User: The target is the ArnR1-like winged helix-turn-helix domain-containing protein from a Candidatus Bathyarchaeota archaeon.

Target sequence: MKRRRVDLNFAKIVLAELERYGPLGRTQLEKRALIKDGSRATRARFDGILQFLKEHGYVEKASAERRAPYRITGKGRRFLEAL

Starting nanobody binder, numbered sequentially along the chain: QVQLVESGGGLVQAGDSLTLSCAASGRISRILVMGWFRQHPGKEREFVASIFRRDGATYYADSVKGRFTISRDDVKNMVYLQMNSLKPEDTAVYYCAALLIRRSGGSMTLDVYWGQGTQVTVSS

All structures and outcomes here are computed predictions, untested by experiment.

Does the F52Y/L110I variant enhance binding to the target?

Model: No, it reduces predicted binding. In the binder's CDR2, Tyr52 keeps target Arg78 but trades Lys75 and Phe79 for Ala82. In CDR3, Ile110 loses target Phe52. Binder Ser50 also loses its hydrogen bond to target Lys75. Either the added hydroxyl or the altered branching may disturb the fit, and the starting design remains the reference.

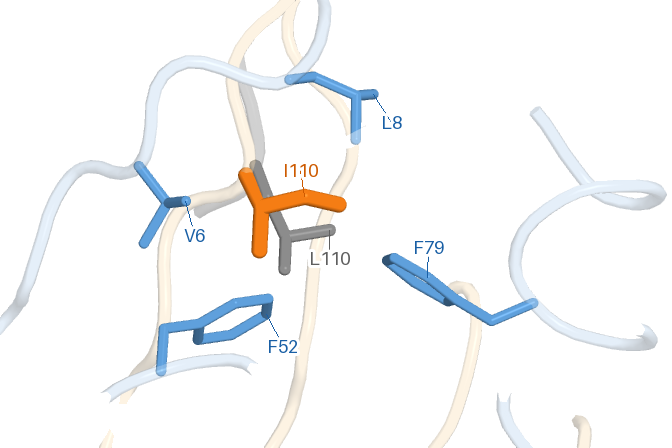
L110I beside target Val6, Leu8, Phe52 and Phe79, with the old side chain gray, the new one orange and target residues blue. Here and below, any dashes link polar atoms that lie close in one sampled model; the description keeps to bonds found in a majority of the models.

User: Does I101V/R102I/M108I retain less affinity than the reference?

Model: Yes, it is predicted to retain less. Within CDR3, the shorter Val101 only grazes target Leu8 and Leu83, while Ile108 keeps backbone pairing with target Leu8 but bonds differently to Asn9. Removing binder Arg102 from beside target Arg3 and Arg5 should ease repulsion, but apparently cannot compensate.

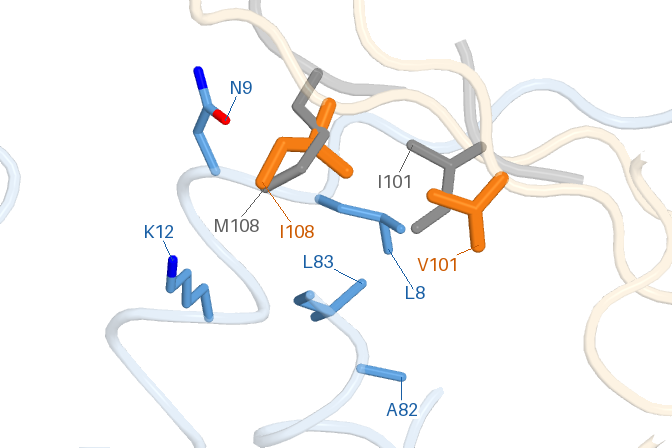
M108I and I101V with target Leu8, Asn9, Lys12, Ala82 and Leu83.

User: Rate R30G/T109S as a modification to binding.

Model: Beneficial, most likely, and it becomes the reference. Binder Thr109 only brushes target Val6 and Leu8, whereas Ser109 rests against Arg5. Binder Arg102 also stops crowding target Arg3. Position 30 in CDR1 makes no lasting contact either way, so the contacts cannot explain any part it plays.

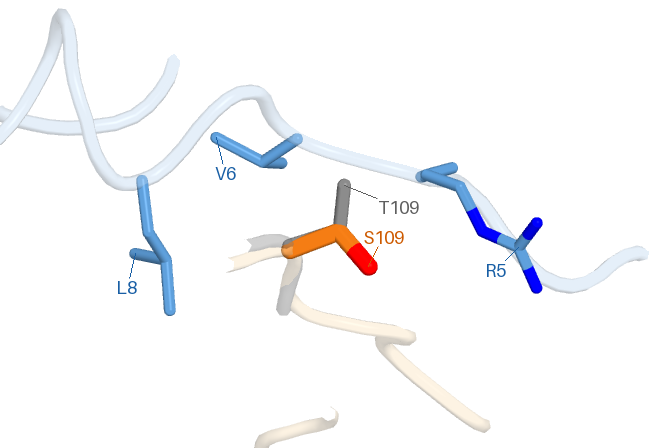
T109S with target Arg5, Val6 and Leu8.

User: What happens to binding in the S29P/L110A variant?

Model: It likely goes up, and both mutations carry forward. Binder Ala110 gives up target Phe52 but keeps Leu8 and the backbone bond to Val6. Binder Leu99 shifts from target His56 to Phe52 and Phe79, and binder Met108 reaches target Leu83. The smaller residue may let its neighbors settle in, though Pro29, off the interface, could contribute by stiffening CDR1.

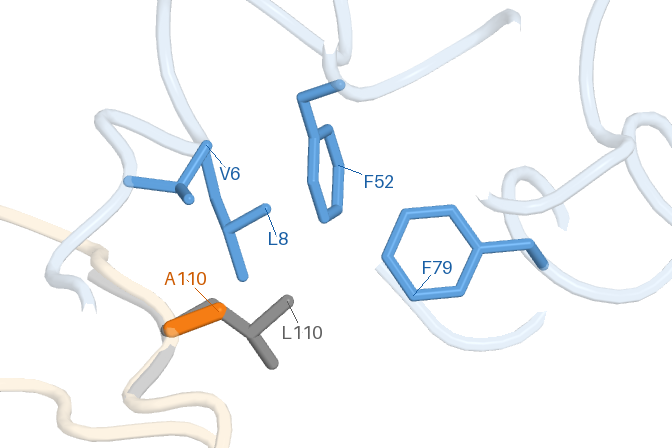
L110A with target Val6, Leu8, Phe52 and Phe79.

User: Could Y59F/L99N cost the binder some of its grip?

Model: Yes, the modelled grip loosens. Binder Phe59 preserves the tyrosine's contacts with target Gly74, Lys75 and Arg78. Binder Asn99 exchanges packing against target Phe52 and Phe79 for a hydrogen bond to Tyr58, making lost hydrophobic contact the likelier cause.

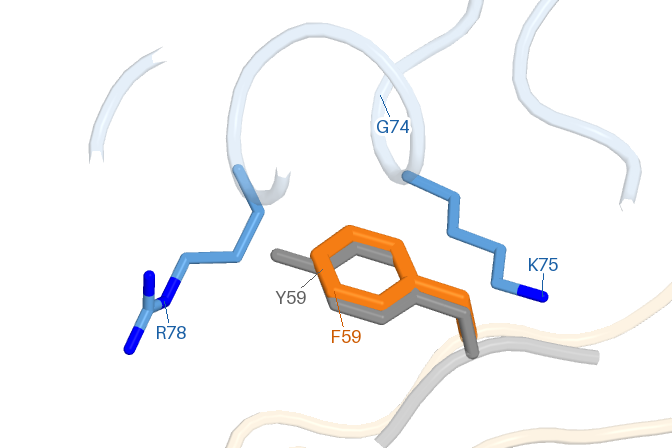
Y59F with target Gly74, Lys75 and Arg78.

User: Does F52V/Y59M/L99I leave binding intact?

Model: No, it severely impairs predicted binding. No reliable bound structure emerges, so the new contacts are unknown. The mutations remove two aromatic rings from the target helix bearing Lys75 and Arg78 and reshape the side chain facing target Phe52 and Phe79. Their effects cannot be separated.

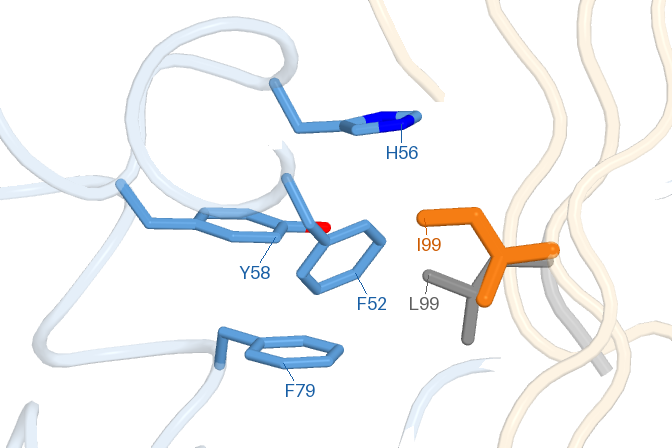
L99I with target Phe52, His56, Tyr58 and Phe79.

User: Does D55E/D111N enhance binding?

Model: No, predicted binding is about the same, and the reference stands. Binder Glu55 loses the aspartate's salt bridge to target Arg78, and neutral Asn111 loses the one to target Arg5. These charge pairs may add little, perhaps because water competes for them.

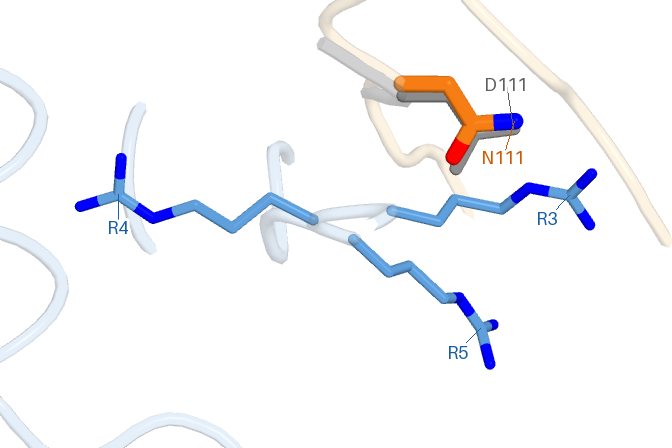
D111N with target Arg3, Arg4 and Arg5.

User: Does R54S/I101V/R102I retain less affinity than the reference?

Model: No, it is predicted to hold more, and it becomes the reference. Binder Ser54 hydrogen-bonds to target Arg78, which the arginine only grazes. Binder Ile102 removes a positive charge beside target Arg5, while Val101 keeps contact with target Leu8. Less repulsion is a plausible explanation. I101V/R102I also appears in the losing trial with M108I, which casts suspicion on that mutation, although the backgrounds differ.

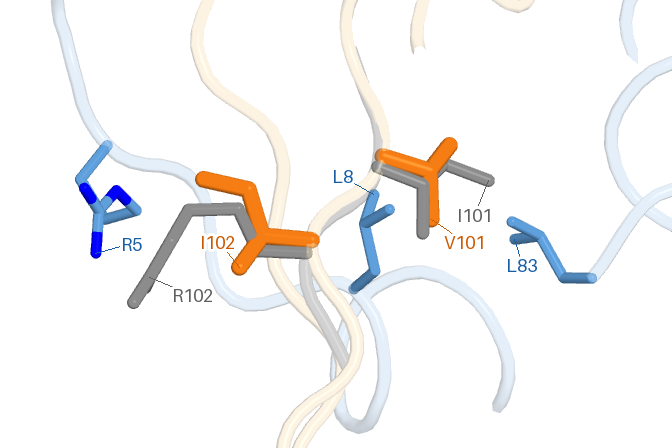
I101V and R102I with target Arg5, Leu8 and Leu83.

User: Rate Y59I/G106R as a change to binding.

Model: Very harmful, most likely. Binder Ile59 keeps target Lys75 and Arg78 but loses Gly74. Framework Phe47 leaves target His56 and Gly57, and binder Ser50 loses its bond to Lys75. Binder Arg106 retains the backbone bond to target Asn9. Either the missing ring or the added bulk and charge could be responsible.

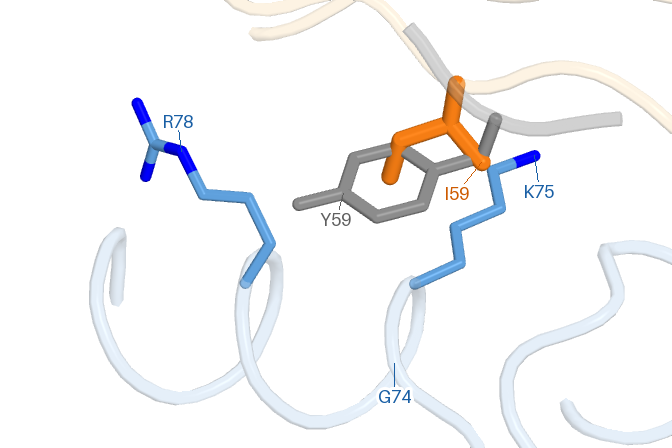
Y59I with target Gly74, Lys75 and Arg78.

User: What happens to binding with S54R/L100K?

Model: It likely stays put, so the reference is unchanged. Restoring binder Arg54 removes the hydrogen bond to target Arg78, position 100 stays off the interface, and binder Phe47 gains a backbone bond to target Glu55. This suggests that Ser54 is dispensable and may not account for the earlier gain.

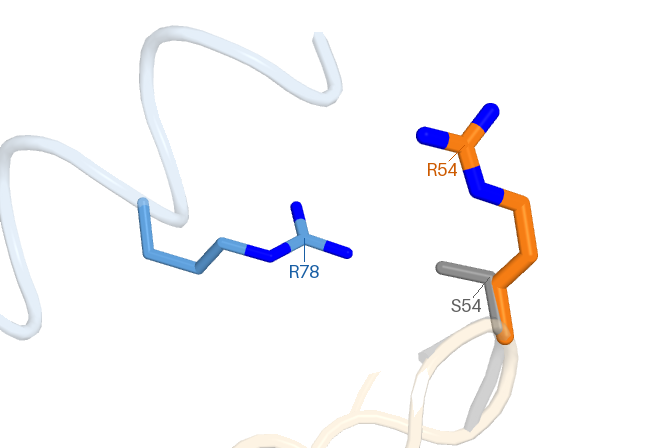
S54R with target Arg78.

User: Could L32P/S107N cost the binder some grip?

Model: Yes, the grip is expected to loosen. Leu32 in CDR1 lies against target Phe79 and Ala82, and proline loses both. Binder position 107 hardly meets target Asn9 with either residue, so uncovering that hydrophobic patch seems the likelier problem.

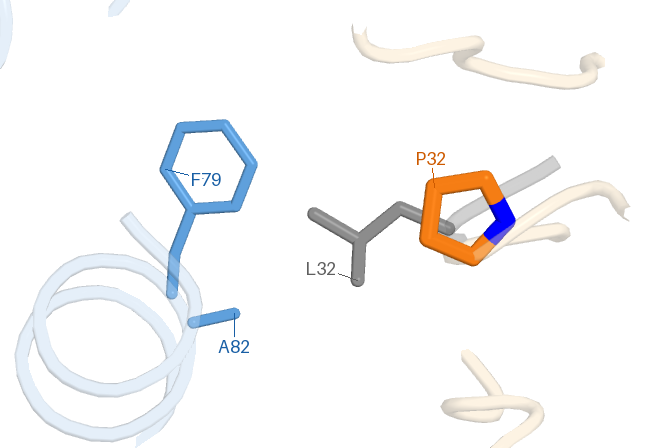
L32P with target Phe79 and Ala82.

User: Does S50D/S54R/M108L leave binding intact?

Model: No, it impairs computed binding. Binder Asp50 forms a salt bridge with target Lys75, but Arg54 loses target Arg78 and Leu108 loses target Leu83. Binder Phe47 also leaves target His56 and Gly57. The new charge pair apparently cannot offset these losses, and methionine's longer reach may matter.

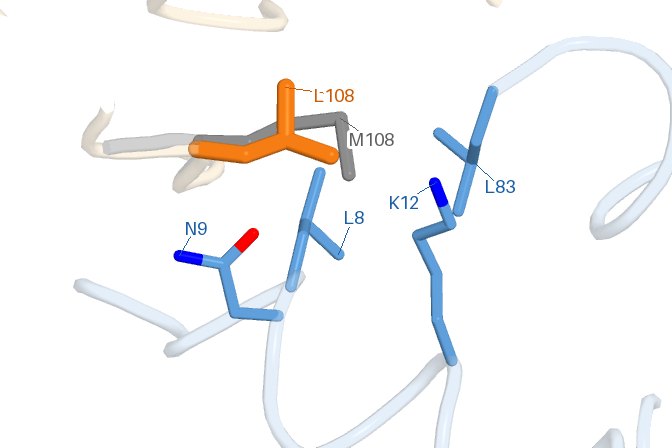
M108L with target Leu8, Asn9, Lys12 and Leu83.

User: Does V33A/V101I/A110V enhance binding?

Model: No, it sharply reduces predicted binding. Binder Val110 gains packing against target Val6 and Phe52, while binder Leu99 loses target Phe52 and Phe79, suggesting competition for space. Binder Ala33 also loses faint contacts with target Tyr58 and Phe79, whereas Ile101 still meets target Leu8.

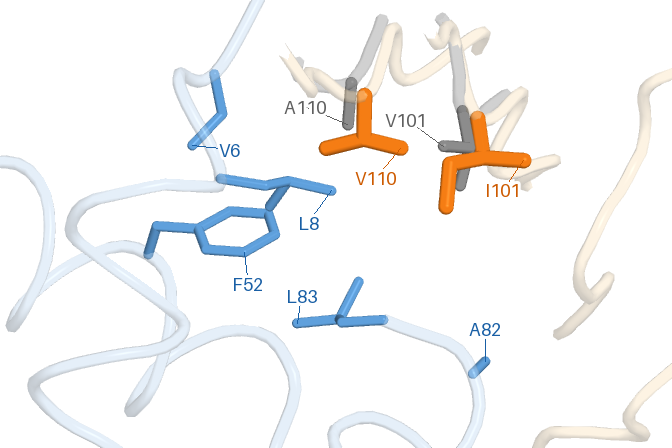
A110V and V101I with target Val6, Leu8, Phe52, Ala82 and Leu83.

User: Does F52L/S109G retain less affinity than the reference?

Model: Yes, it retains less in the predictions. Binder Leu52 trades target Lys75 and Phe79 for Ala82, and Gly109 has little contact left with target Arg5. Binder Phe47 again leaves target His56 and Gly57. Leucine may be a poor substitute for a flat ring, and glycine may slacken CDR3.

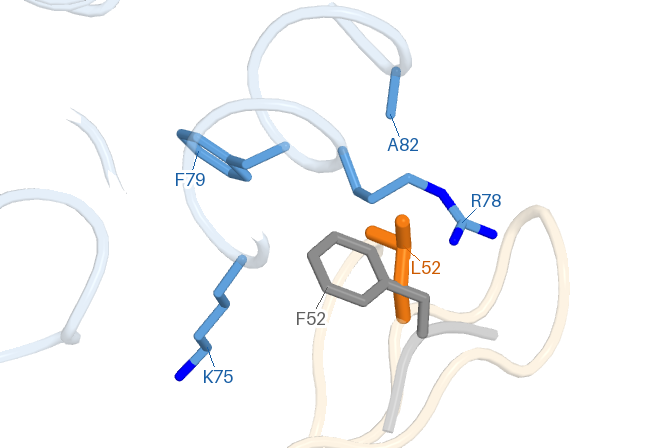
F52L with target Lys75, Arg78, Phe79 and Ala82.

User: Rate F52Y/A110F/Y113D as a modification to binding.

Model: Very harmful, most likely. Without a dependable bound structure, only the old contacts offer clues. Binder Phe110 adds bulk beside target Leu8, Asp113 removes the ring resting on target Arg3, and Tyr52 adds a hydroxyl to the ring facing the target's Lys75 helix. Any of these could contribute.

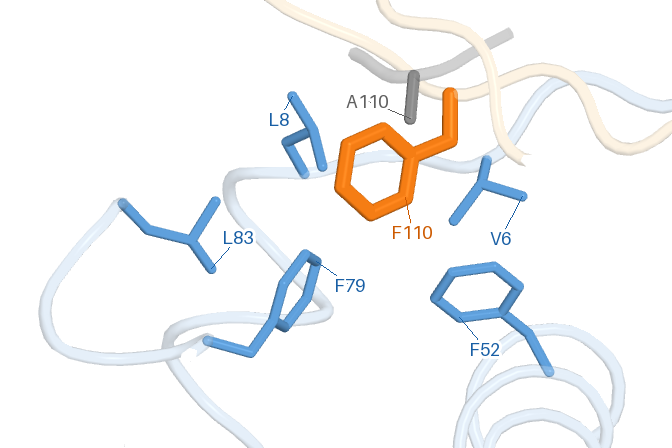
A110F with target Val6, Leu8, Phe52, Phe79 and Leu83.

User: What happens to binding with F52W/I102E?

Model: It likely goes down steeply. Binder Trp52 loses target Lys75 and gains Ala82, while binder Ser50 loses its bond to Lys75 and Tyr59 leaves target Gly74. The larger ring may displace CDR2. Binder Glu102 forms no salt bridge with target Arg5, and new backbone bonds to target Lys2 and Arg4 do not rescue the design.

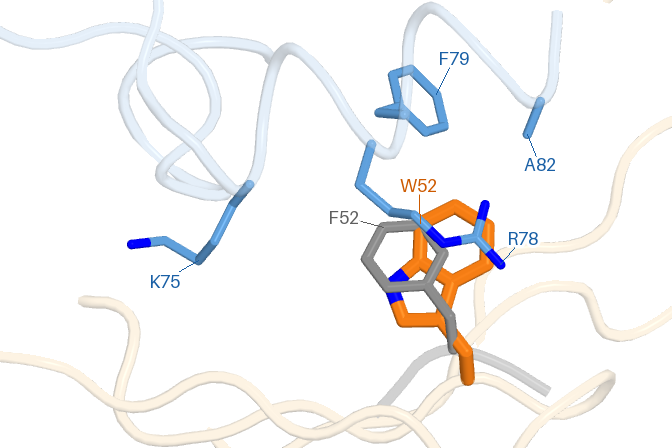
F52W with target Lys75, Arg78, Phe79 and Ala82.

User: Could S50A/A110K cost the binder some grip?

Model: Yes, the predicted grip loosens greatly, and the binder's placement becomes uncertain. Binder Ala50 lacks the hydroxyl that can bond to target Lys75. Binder Lys110 would put a long, charged side chain beside hydrophobic target Leu8, probably a poor match.

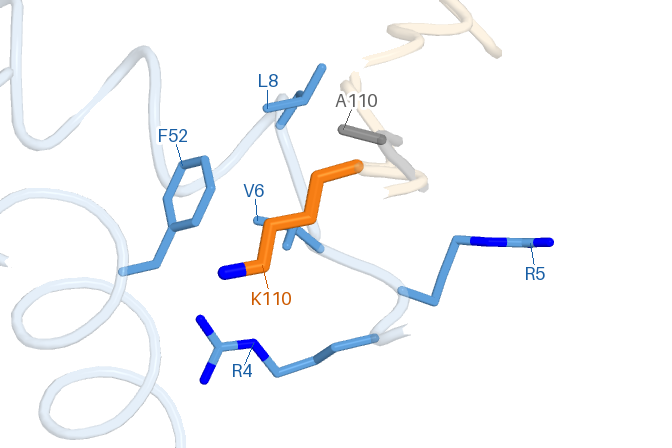
A110K laid onto the reference pose, with target Arg4, Arg5, Val6, Leu8 and Phe52.

User: Does F52Q/Y59R leave binding intact?

Model: No, it is predicted to impair binding severely, leaving no trustworthy complex to inspect. Both binder rings lying against target Lys75 and Arg78 give way to flexible polar side chains. Lost packing and repulsion from binder Arg59 are plausible causes.

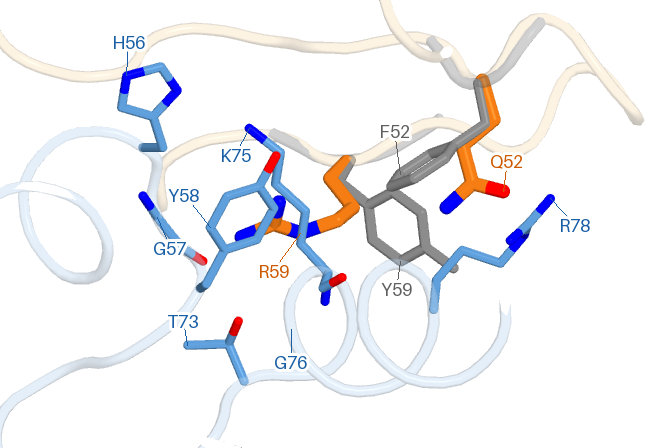
F52Q/Y59R laid onto the reference pose, with target residues including His56, Tyr58, Lys75 and Arg78.

User: Which design is best overall?

Model: The one carrying S29P/R30G/R54S/I101V/R102I/T109S/L110A. It is predicted to bind far better than the start, with a confidently modelled interface.

Final sequence: QVQLVESGGGLVQAGDSLTLSCAASGRIPGILVMGWFRQHPGKEREFVASIFRSDGATYYADSVKGRFTISRDDVKNMVYLQMNSLKPEDTAVYYCAALLVIRSGGSMSADVYWGQGTQVTVSS

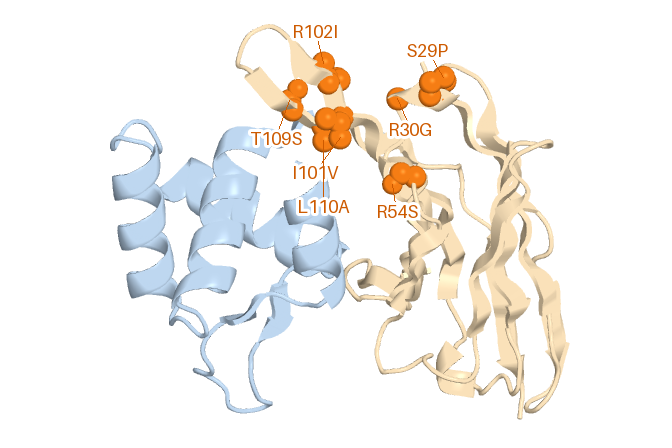
The whole final complex, with the target pale blue, the binder pale orange and side chains that differ from the start as orange spheres.

User: What does this target want from a binder?

Model: The predictions favor aromatic packing along the target helix bearing Lys75, Arg78 and Phe79, supplied by binder Phe52 and Tyr59. Every variant replacing either fares worse, though mutations always come in groups, so individual preferences are inferred. Nearby, the favored binder keeps small, polar Ser50 for target Lys75, hydrophobic Leu32 for target Phe79 and Ala82, and framework Phe37 and Phe47 against target His56.

In CDR3, they favor backbone pairing with target Val6, Leu8 and Asn9. That goes with a long, flexible Met108, a serine at 109 and a small Ala110, which appears to leave room for binder Leu99 against target Phe52 and Phe79. An uncharged residue at binder position 102 seems to suit nearby target Arg5.

They argue against bulk or charge at binder position 110, a polar residue at 99, proline at 32, and giving up hydrophobic packing to gain a salt bridge or hydrogen bond.